The target is a GFA family protein from Gammaproteobacteria, possibly a single domain of a longer chain. Its site combines a patch of strands with neighbouring loops and a helix, offering aromatic, aliphatic and charged side chains. The binder is a 117-residue nanobody, and both chains are numbered sequentially. All structures and outcomes here are model predictions, and none has been measured.

Target sequence: MKPRHKGSCLCGKVHYEITGECQSLYLCHCHRCQKGSGSVHGANLFAQDASLTWIQGAASVTTYHHPGTLHVRSFCRHCGSALPSVDDRSGWVTVPAGSLDTPVPISVTAKIFTASRGEWVKSADEAPSFDALPQSEGQ

Starting nanobody: QVQLQESGGGLVEAGGSLRLSCLGSGLVSRLSFTGWFRQAPGKEREFVASIVRSSGRLNYADSVKGRFTISRDNAKNTVYLQMSSLKPEDTAVYYCAGYIEAVREVWGQGTQVTVSS

Predicted structure:
């Protein structure tokens, strides 16, 4: 029996299911993944020979093909949340790990393209940590 | 690392045939698919054909279906594009490309195909 993974967008208009195994989870620091996430890296699961089903809201999914490349991004047109993409040319399903509602099924395989990591990230580990919002006094 | 190199381009009359080759070197076992793309002057690069490594599934753009055939020879690390019934609108630079584990695309340098009327 093949594993099932479920996810959704922030506004709840799109719900999806992935049936099949995920082979890898990459934290990708390349420029395209930085632009796509608005952050340090993308966090993408890759599932070959898996199937993607839009349980709800398929009409609200927008897919962008970056010209001159093989790069594809899908997102909810209402709230902007990243959503899975299928590229029939390659046979891959790509799943943004943060879009899953069920547990992320595998550990991080690797951090890749770290040479492209933004300079501002170098001091991130030096920043103070808080379990919630920082407090001005008393802790 | 993976490198892709095209060959087999040239000048051919309309209605003719040509076979392009895409030779892979390096860790070619990491390619999840290999495909052909083309770019005519002043136009965006467009998909032509692909073969998925794991399943062998073939995909073709509508504009080339029935005229072009993609195939591969794993012993030679080579993917072929057999082009038949060529038309002047097939004139373009043809690129071989693939995904390394669906993460990073790799492109060849391109080979010119010119179809005279």
């Amino acid at each position: 029996m093949k594993p099932r993974h479920k996810g959704s967008c922030l506004c709840g208009k799109v719900h999806y299911e992935i049936t099949g195994e995920c082979q890898s989870l990459y934290l990708c620091h390349c420029h395209r993944c930085q632009k796509g996430s608005g952050s340090v890296h993308g966090a993408n699961l890759f599932a070959q020979d898996a199937s993607l089903t839009w349980i709800q809201g398929a009409a609200s999914v927008t897919t962008y093909h970056h010209p001159g490349t093989l790069h594809v991004r899908s997102f909810c047109r209402h709230c902007g949340s990243a959503l899975p993409s299928v590229d029939d040319r390659s046979g891959w399903v790509t799943v943004p790990a943060g879009s899953l509602d069920t547990p992320v099924p595998i550990s991080v395989t690797a951090k890749i393209f770290t040479a492209s990591r933004g300079e501002w990230v170098k001091s991130a580990d030096e920043a103070p940590s808080f379990d919630a919002l920082p407090q001005s006094e008393g802790q | 690392q993976v490198q892709l190199q095209e060959s087999g381009g040239g000048l051919v009359e309309a209605g003719g045939s040509l076979r392009l080759s895409c030779l892979g070197s390096g860790l070619v076992s990491r390619l999840s698919f290999t495909g052909w793309f083309r770019q005519a002057p002043g136009k965006e690069r467009e998909f032509v054909a692909s073969i998925v490594r794991s399943s062998g599934r073939l995909n073709y753009a509508d504009s080339v279906k029935g005229r072009f055939t993609i195939s591969r020879d794993n012993a030679k690390n080579t993917v072929y594009l057999q082009m038949s019934s060529l038309k002047p609108e097939d004139t373009a630079v043809y690129y071989c490309a693939g995904y390394i584990e669906a993460v990073r695309e790799v492109w060849g340098q391109g080979t010119q195909v010119t179809v005279s009327s």

At the start, CDR3 lies against target Tyr26, Phe46, Trp92 and Ile112 and reaches Arg32. CDR2 follows the target's Asp88–Gly91 stretch, while CDR1, CDR3 and the framework surround target Leu70. Each round makes one substitution in the reference, the best nanobody so far.

In round 1, Glu105Val in CDR3 is predicted to be strongly deleterious. The glutamate forms a salt bridge with target Arg32, packs against Thr69 and Leu70, and hydrogen-bonds to the Leu70 backbone. Valine can supply neither polar interaction, and the complex can no longer be modelled reliably. The starting design remains the reference.

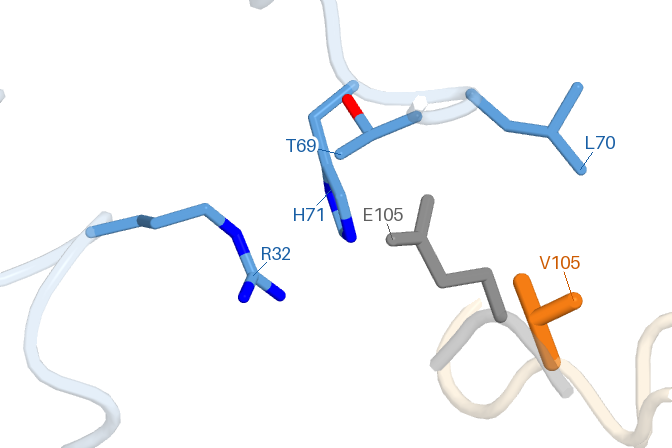
Glu105Val beside target Arg32, Thr69, Leu70 and His71, with the old side chain gray, the new one orange and target residues blue. Only one of the repeated predictions is pictured each time, with dashes for its possible hydrogen bonds; a bond that most other predictions lack is treated as absent in the text.

Round 2 tests Phe33Leu in CDR1, which is predicted to improve binding. Phenylalanine touches target Leu70, Arg89 and Ser90, whereas leucine keeps only Ser90. However, framework Phe37 gains contact with target Gly68 and Thr69, and framework Arg45 with Gly68. The smaller side chain may let that target loop settle against the framework. Leu33 enters the reference.

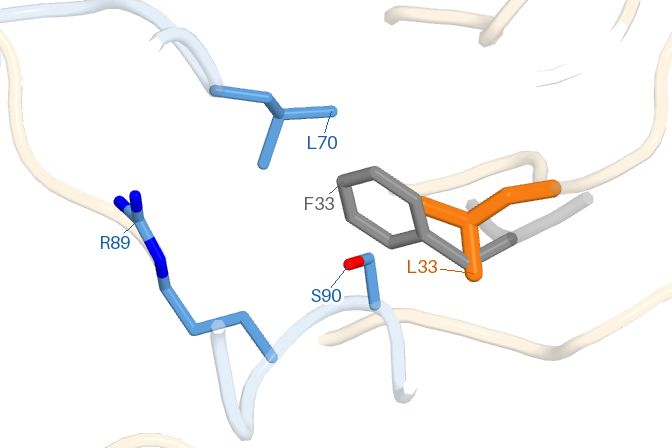
Phe33Leu with target Leu70, Arg89 and Ser90.

Ser54Gly, in round 3, is predicted to be neutral. This CDR2 serine hydrogen-bonds to target Gln48, and glycine makes no lasting contact. The bond seems to add little, perhaps because water can satisfy both partners. The reference keeps serine.

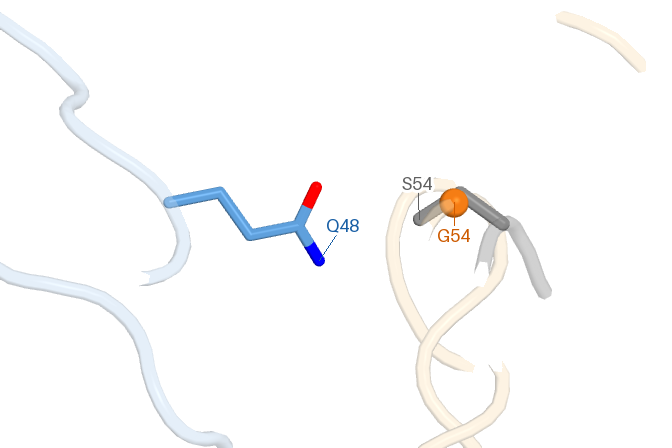
Ser54Gly with target Gln48.

With Ser50Lys in round 4, the modelled interaction gets weaker. This CDR2 serine hydrogen-bonds to the backbone of target Arg89. Lysine instead forms a salt bridge with target Asp87, and the pose shifts. Binder Val103 gains target Cys28 and Phe113, but binder Leu33, Glu44 and Phe47 lose their packing on target Ser90, Pro67 and Arg89, respectively. The new charge pair apparently does not repay the disruption, and Ser50 stays.

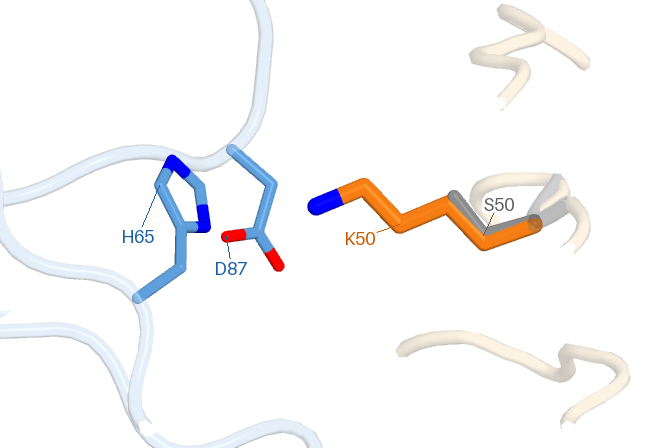
Ser50Lys with target His65 and Asp87, the old binder overlaid on the new pose.

Round 5 brings Ala102Ser in CDR3 and leaves predicted binding about the same. Both residues rest against target Phe46 and Trp92, so the added hydroxyl appears to be tolerated without contributing. Alanine is retained.

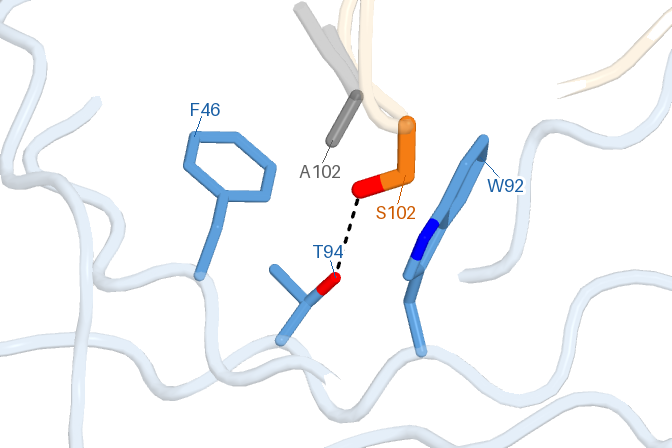
Ala102Ser with target Phe46, Trp92 and Thr94.

In round 6, Tyr99Arg in CDR3 is predicted to impair binding. Tyrosine hydrogen-bonds to the backbone of target Leu70 and packs against Leu70 and Ser90. Arginine preserves both Leu70 interactions but loses Ser90. A plausible cost is placing a positive charge beside a hydrophobic side chain, close to target Arg89. The reference is unchanged.

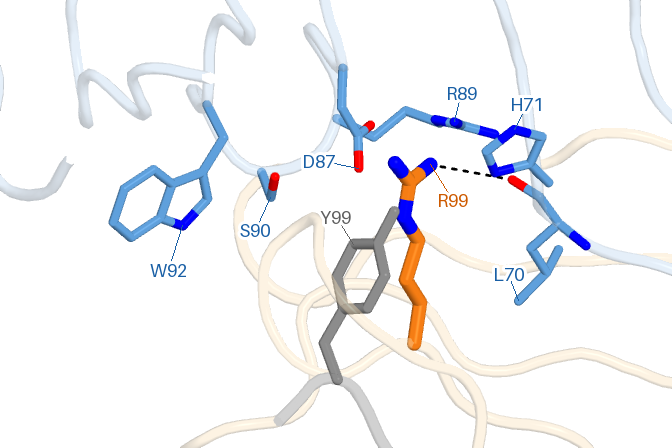
Tyr99Arg with target Leu70, His71, Asp87, Arg89, Ser90 and Trp92.

Tyr99Leu, in round 7, outperforms the reference in silico. Leucine gives up both the hydrogen bond and the Ser90 contact, keeping only the packing on target Leu70. Losing Ser90 is therefore unlikely to explain the arginine result by itself. The position seems to prefer a compact nonpolar partner for Leu70 to a hydrogen-bond donor. Leu99 is carried forward.

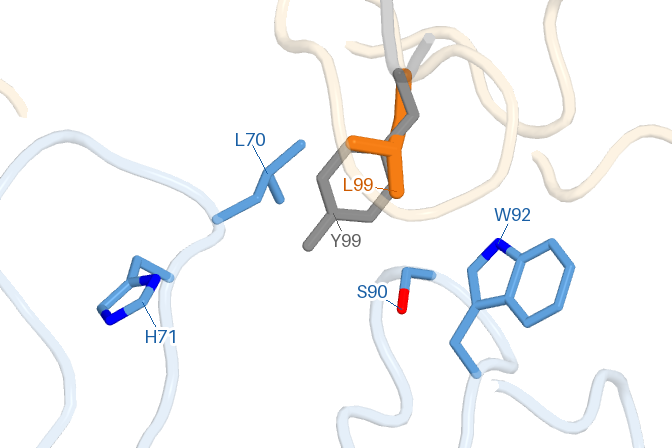
Tyr99Leu with target Leu70, His71, Ser90 and Trp92.

Round 8 tries Ser50Asp, which is predicted to bind far worse. Aspartate trades serine's bond to the backbone of target Arg89 for a salt bridge with its side chain, and binder Val52 also comes to touch Arg89. Meanwhile, binder Ser32 and Arg45 lose hydrogen bonds to target Trp92 and Gly68, and binder Glu44 leaves target Pro67. Both charges at position 50 find a partner while costing contacts elsewhere, suggesting that a small neutral residue fits best. Serine stays.

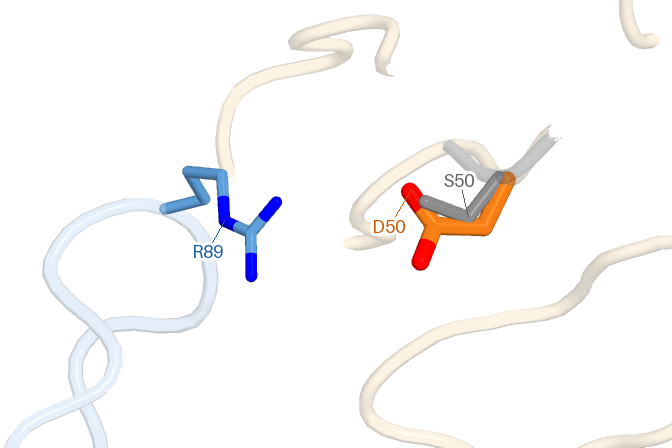
Ser50Asp with target Arg89, the old binder overlaid on the new pose.

In round 9, Glu105Asn makes the modelled interaction much weaker. Asparagine is polar, but shorter than glutamate and unable to form the salt bridge with target Arg32. No dependable pose emerges, so polarity alone seems insufficient. Glutamate is kept.

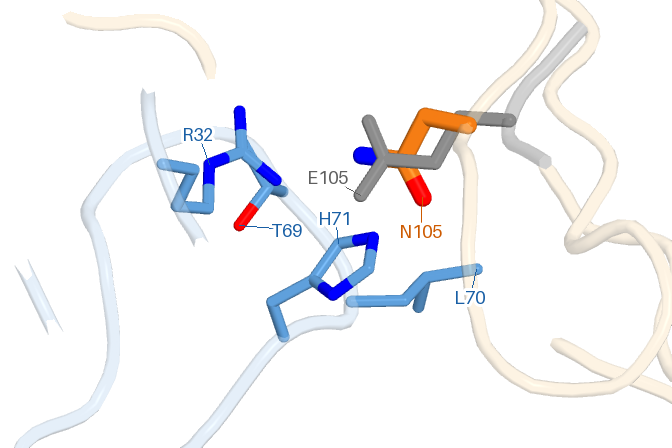
Glu105Asn with target Arg32, Thr69, Leu70 and His71.

Glu101Asp in CDR3, round 10, is predicted to make little difference. Glutamate hydrogen-bonds to target Tyr26, while the shorter aspartate only grazes Tyr26 and Trp92. That bond appears dispensable, and the reference stays as it is.

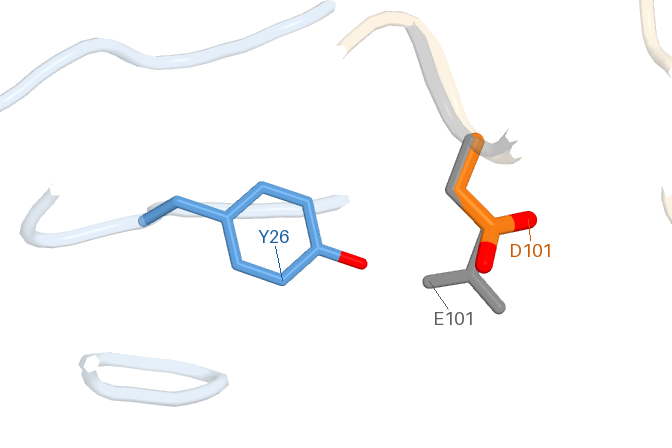
Glu101Asp with target Tyr26.

Round 11 introduces Glu105Tyr, which greatly underperforms in silico. The bulky, neutral ring cannot reproduce the charge pairing with target Arg32, and the binder has no trustworthy placement. Valine, asparagine and tyrosine all remove the carboxylate, making its loss the likely common cause. Glu105 remains.

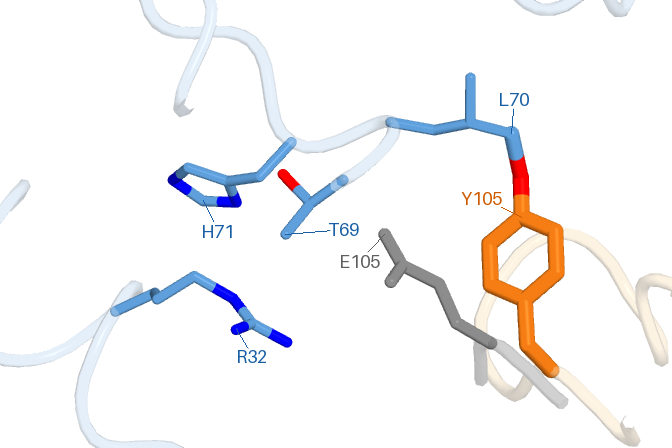
Glu105Tyr with target Arg32, Thr69, Leu70 and His71.

Leu33His, in round 12, is predicted to impair binding severely. In the current reference, leucine touches target Leu70 and Ser90. Histidine touches Arg89 and Ser90, and binder Ser50 also packs on Arg89. The contacts of framework Phe37 and Arg45 with the target's Gly68–Thr69 segment, gained in round 2, disappear. Either ring at position 33 may hinder that approach, and the polar imidazole is probably also a poor neighbour for Leu70. Leucine is retained.

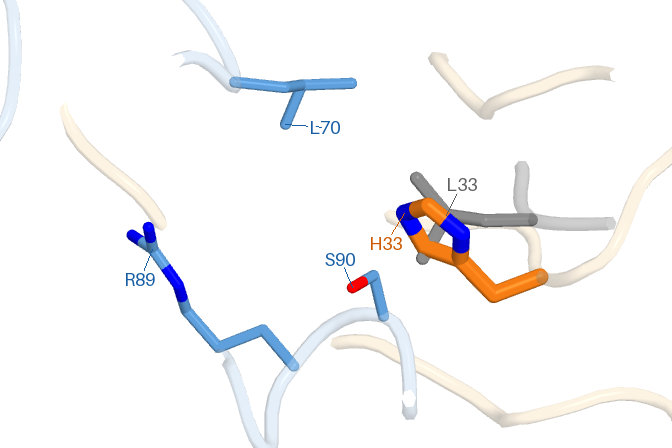
Leu33His with target Leu70, Arg89 and Ser90.

For Arg104Tyr in round 13, the prediction is neutral. Either side chain at this CDR3 position lies against target Phe113, suggesting that the contact does not depend on charge. The reference keeps arginine.

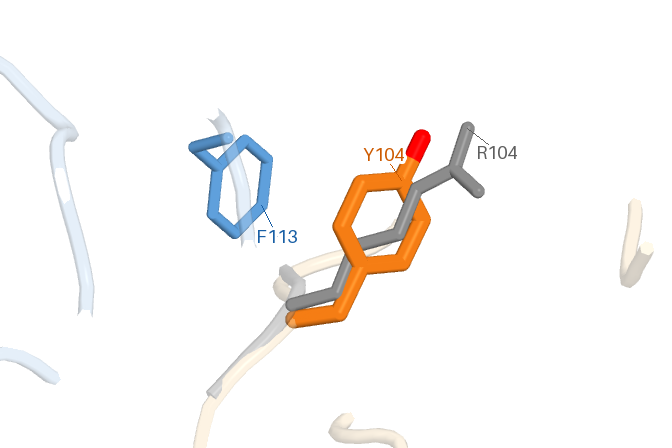
Arg104Tyr with target Phe113.

In round 14, Val52Ile in CDR2 is predicted to be beneficial. Valine packs against target Ser90 and Gly91, and isoleucine against Ser90 alone. The contacts do not explain the gain, though the extra carbon may bury a little more surface. Ile52 joins the reference.

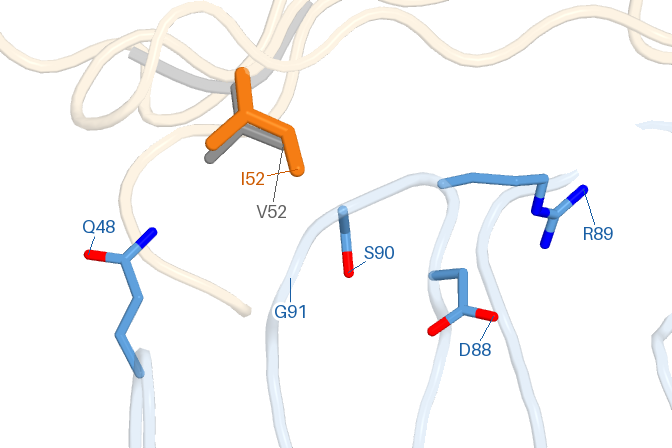
Val52Ile with target Gln48, Asp88, Arg89, Ser90 and Gly91.

Round 15 tests Val103Trp in CDR3, which is predicted to bind much worse. Valine sits against target Tyr26, Phe46 and Ile112. Tryptophan keeps these contacts and adds Phe113, so lost contacts are not the explanation. The indole may simply be too large to fit comfortably. Valine stays.

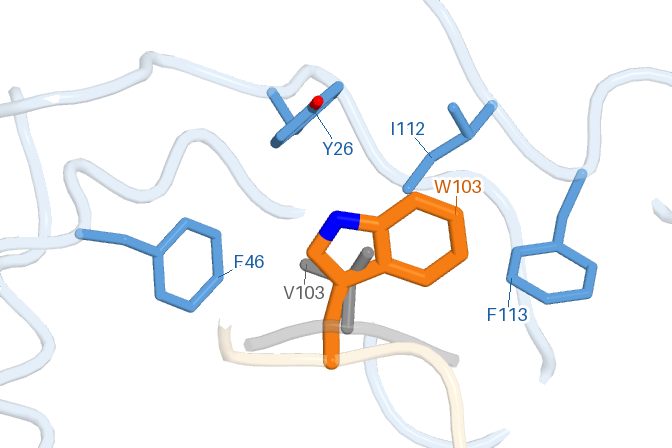
Val103Trp with target Tyr26, Phe46, Ile112 and Phe113.

The best design carries Phe33Leu, Val52Ile and Tyr99Leu. It is predicted to bind far better than the start, with moderate confidence in the modelled interface.

Final nanobody: QVQLQESGGGLVEAGGSLRLSCLGSGLVSRLSLTGWFRQAPGKEREFVASIIRSSGRLNYADSVKGRFTISRDNAKNTVYLQMSSLKPEDTAVYYCAGLIEAVREVWGQGTQVTVSS

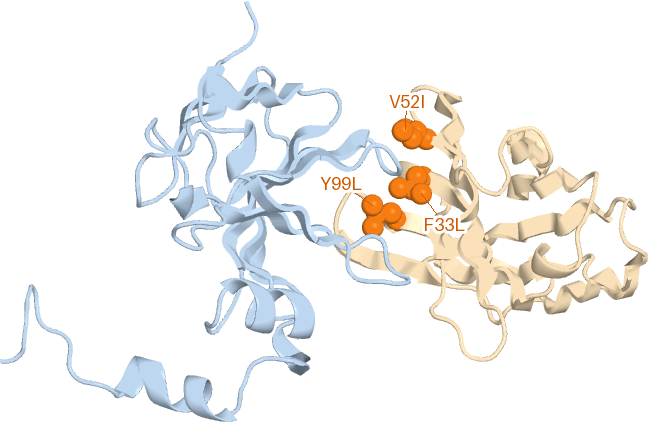
The final complex, with the target pale blue, the binder pale orange and the side chains that differ from the start as orange spheres.

Against this target, the predictions favor glutamate at binder position 105, pairing with target Arg32 and the Leu70 backbone. They favor leucines at binder positions 33 and 99 around target Leu70, with the framework resting on the target's Pro67–Leu70 loop. Along the target's Asp88–Ser90 stretch, they prefer a small neutral hydrogen-bonding residue at binder position 50 and isoleucine at 52. Compact side chains at binder positions 102 and 103 suit the hydrophobic patch around target Phe46, while positions 54, 101 and 104 tolerate the substitutions tried. The predictions argue against removing the carboxylate at 105, either charge at 50, arginine at 99, histidine at 33 and tryptophan at 103, even where these add a salt bridge or another contact.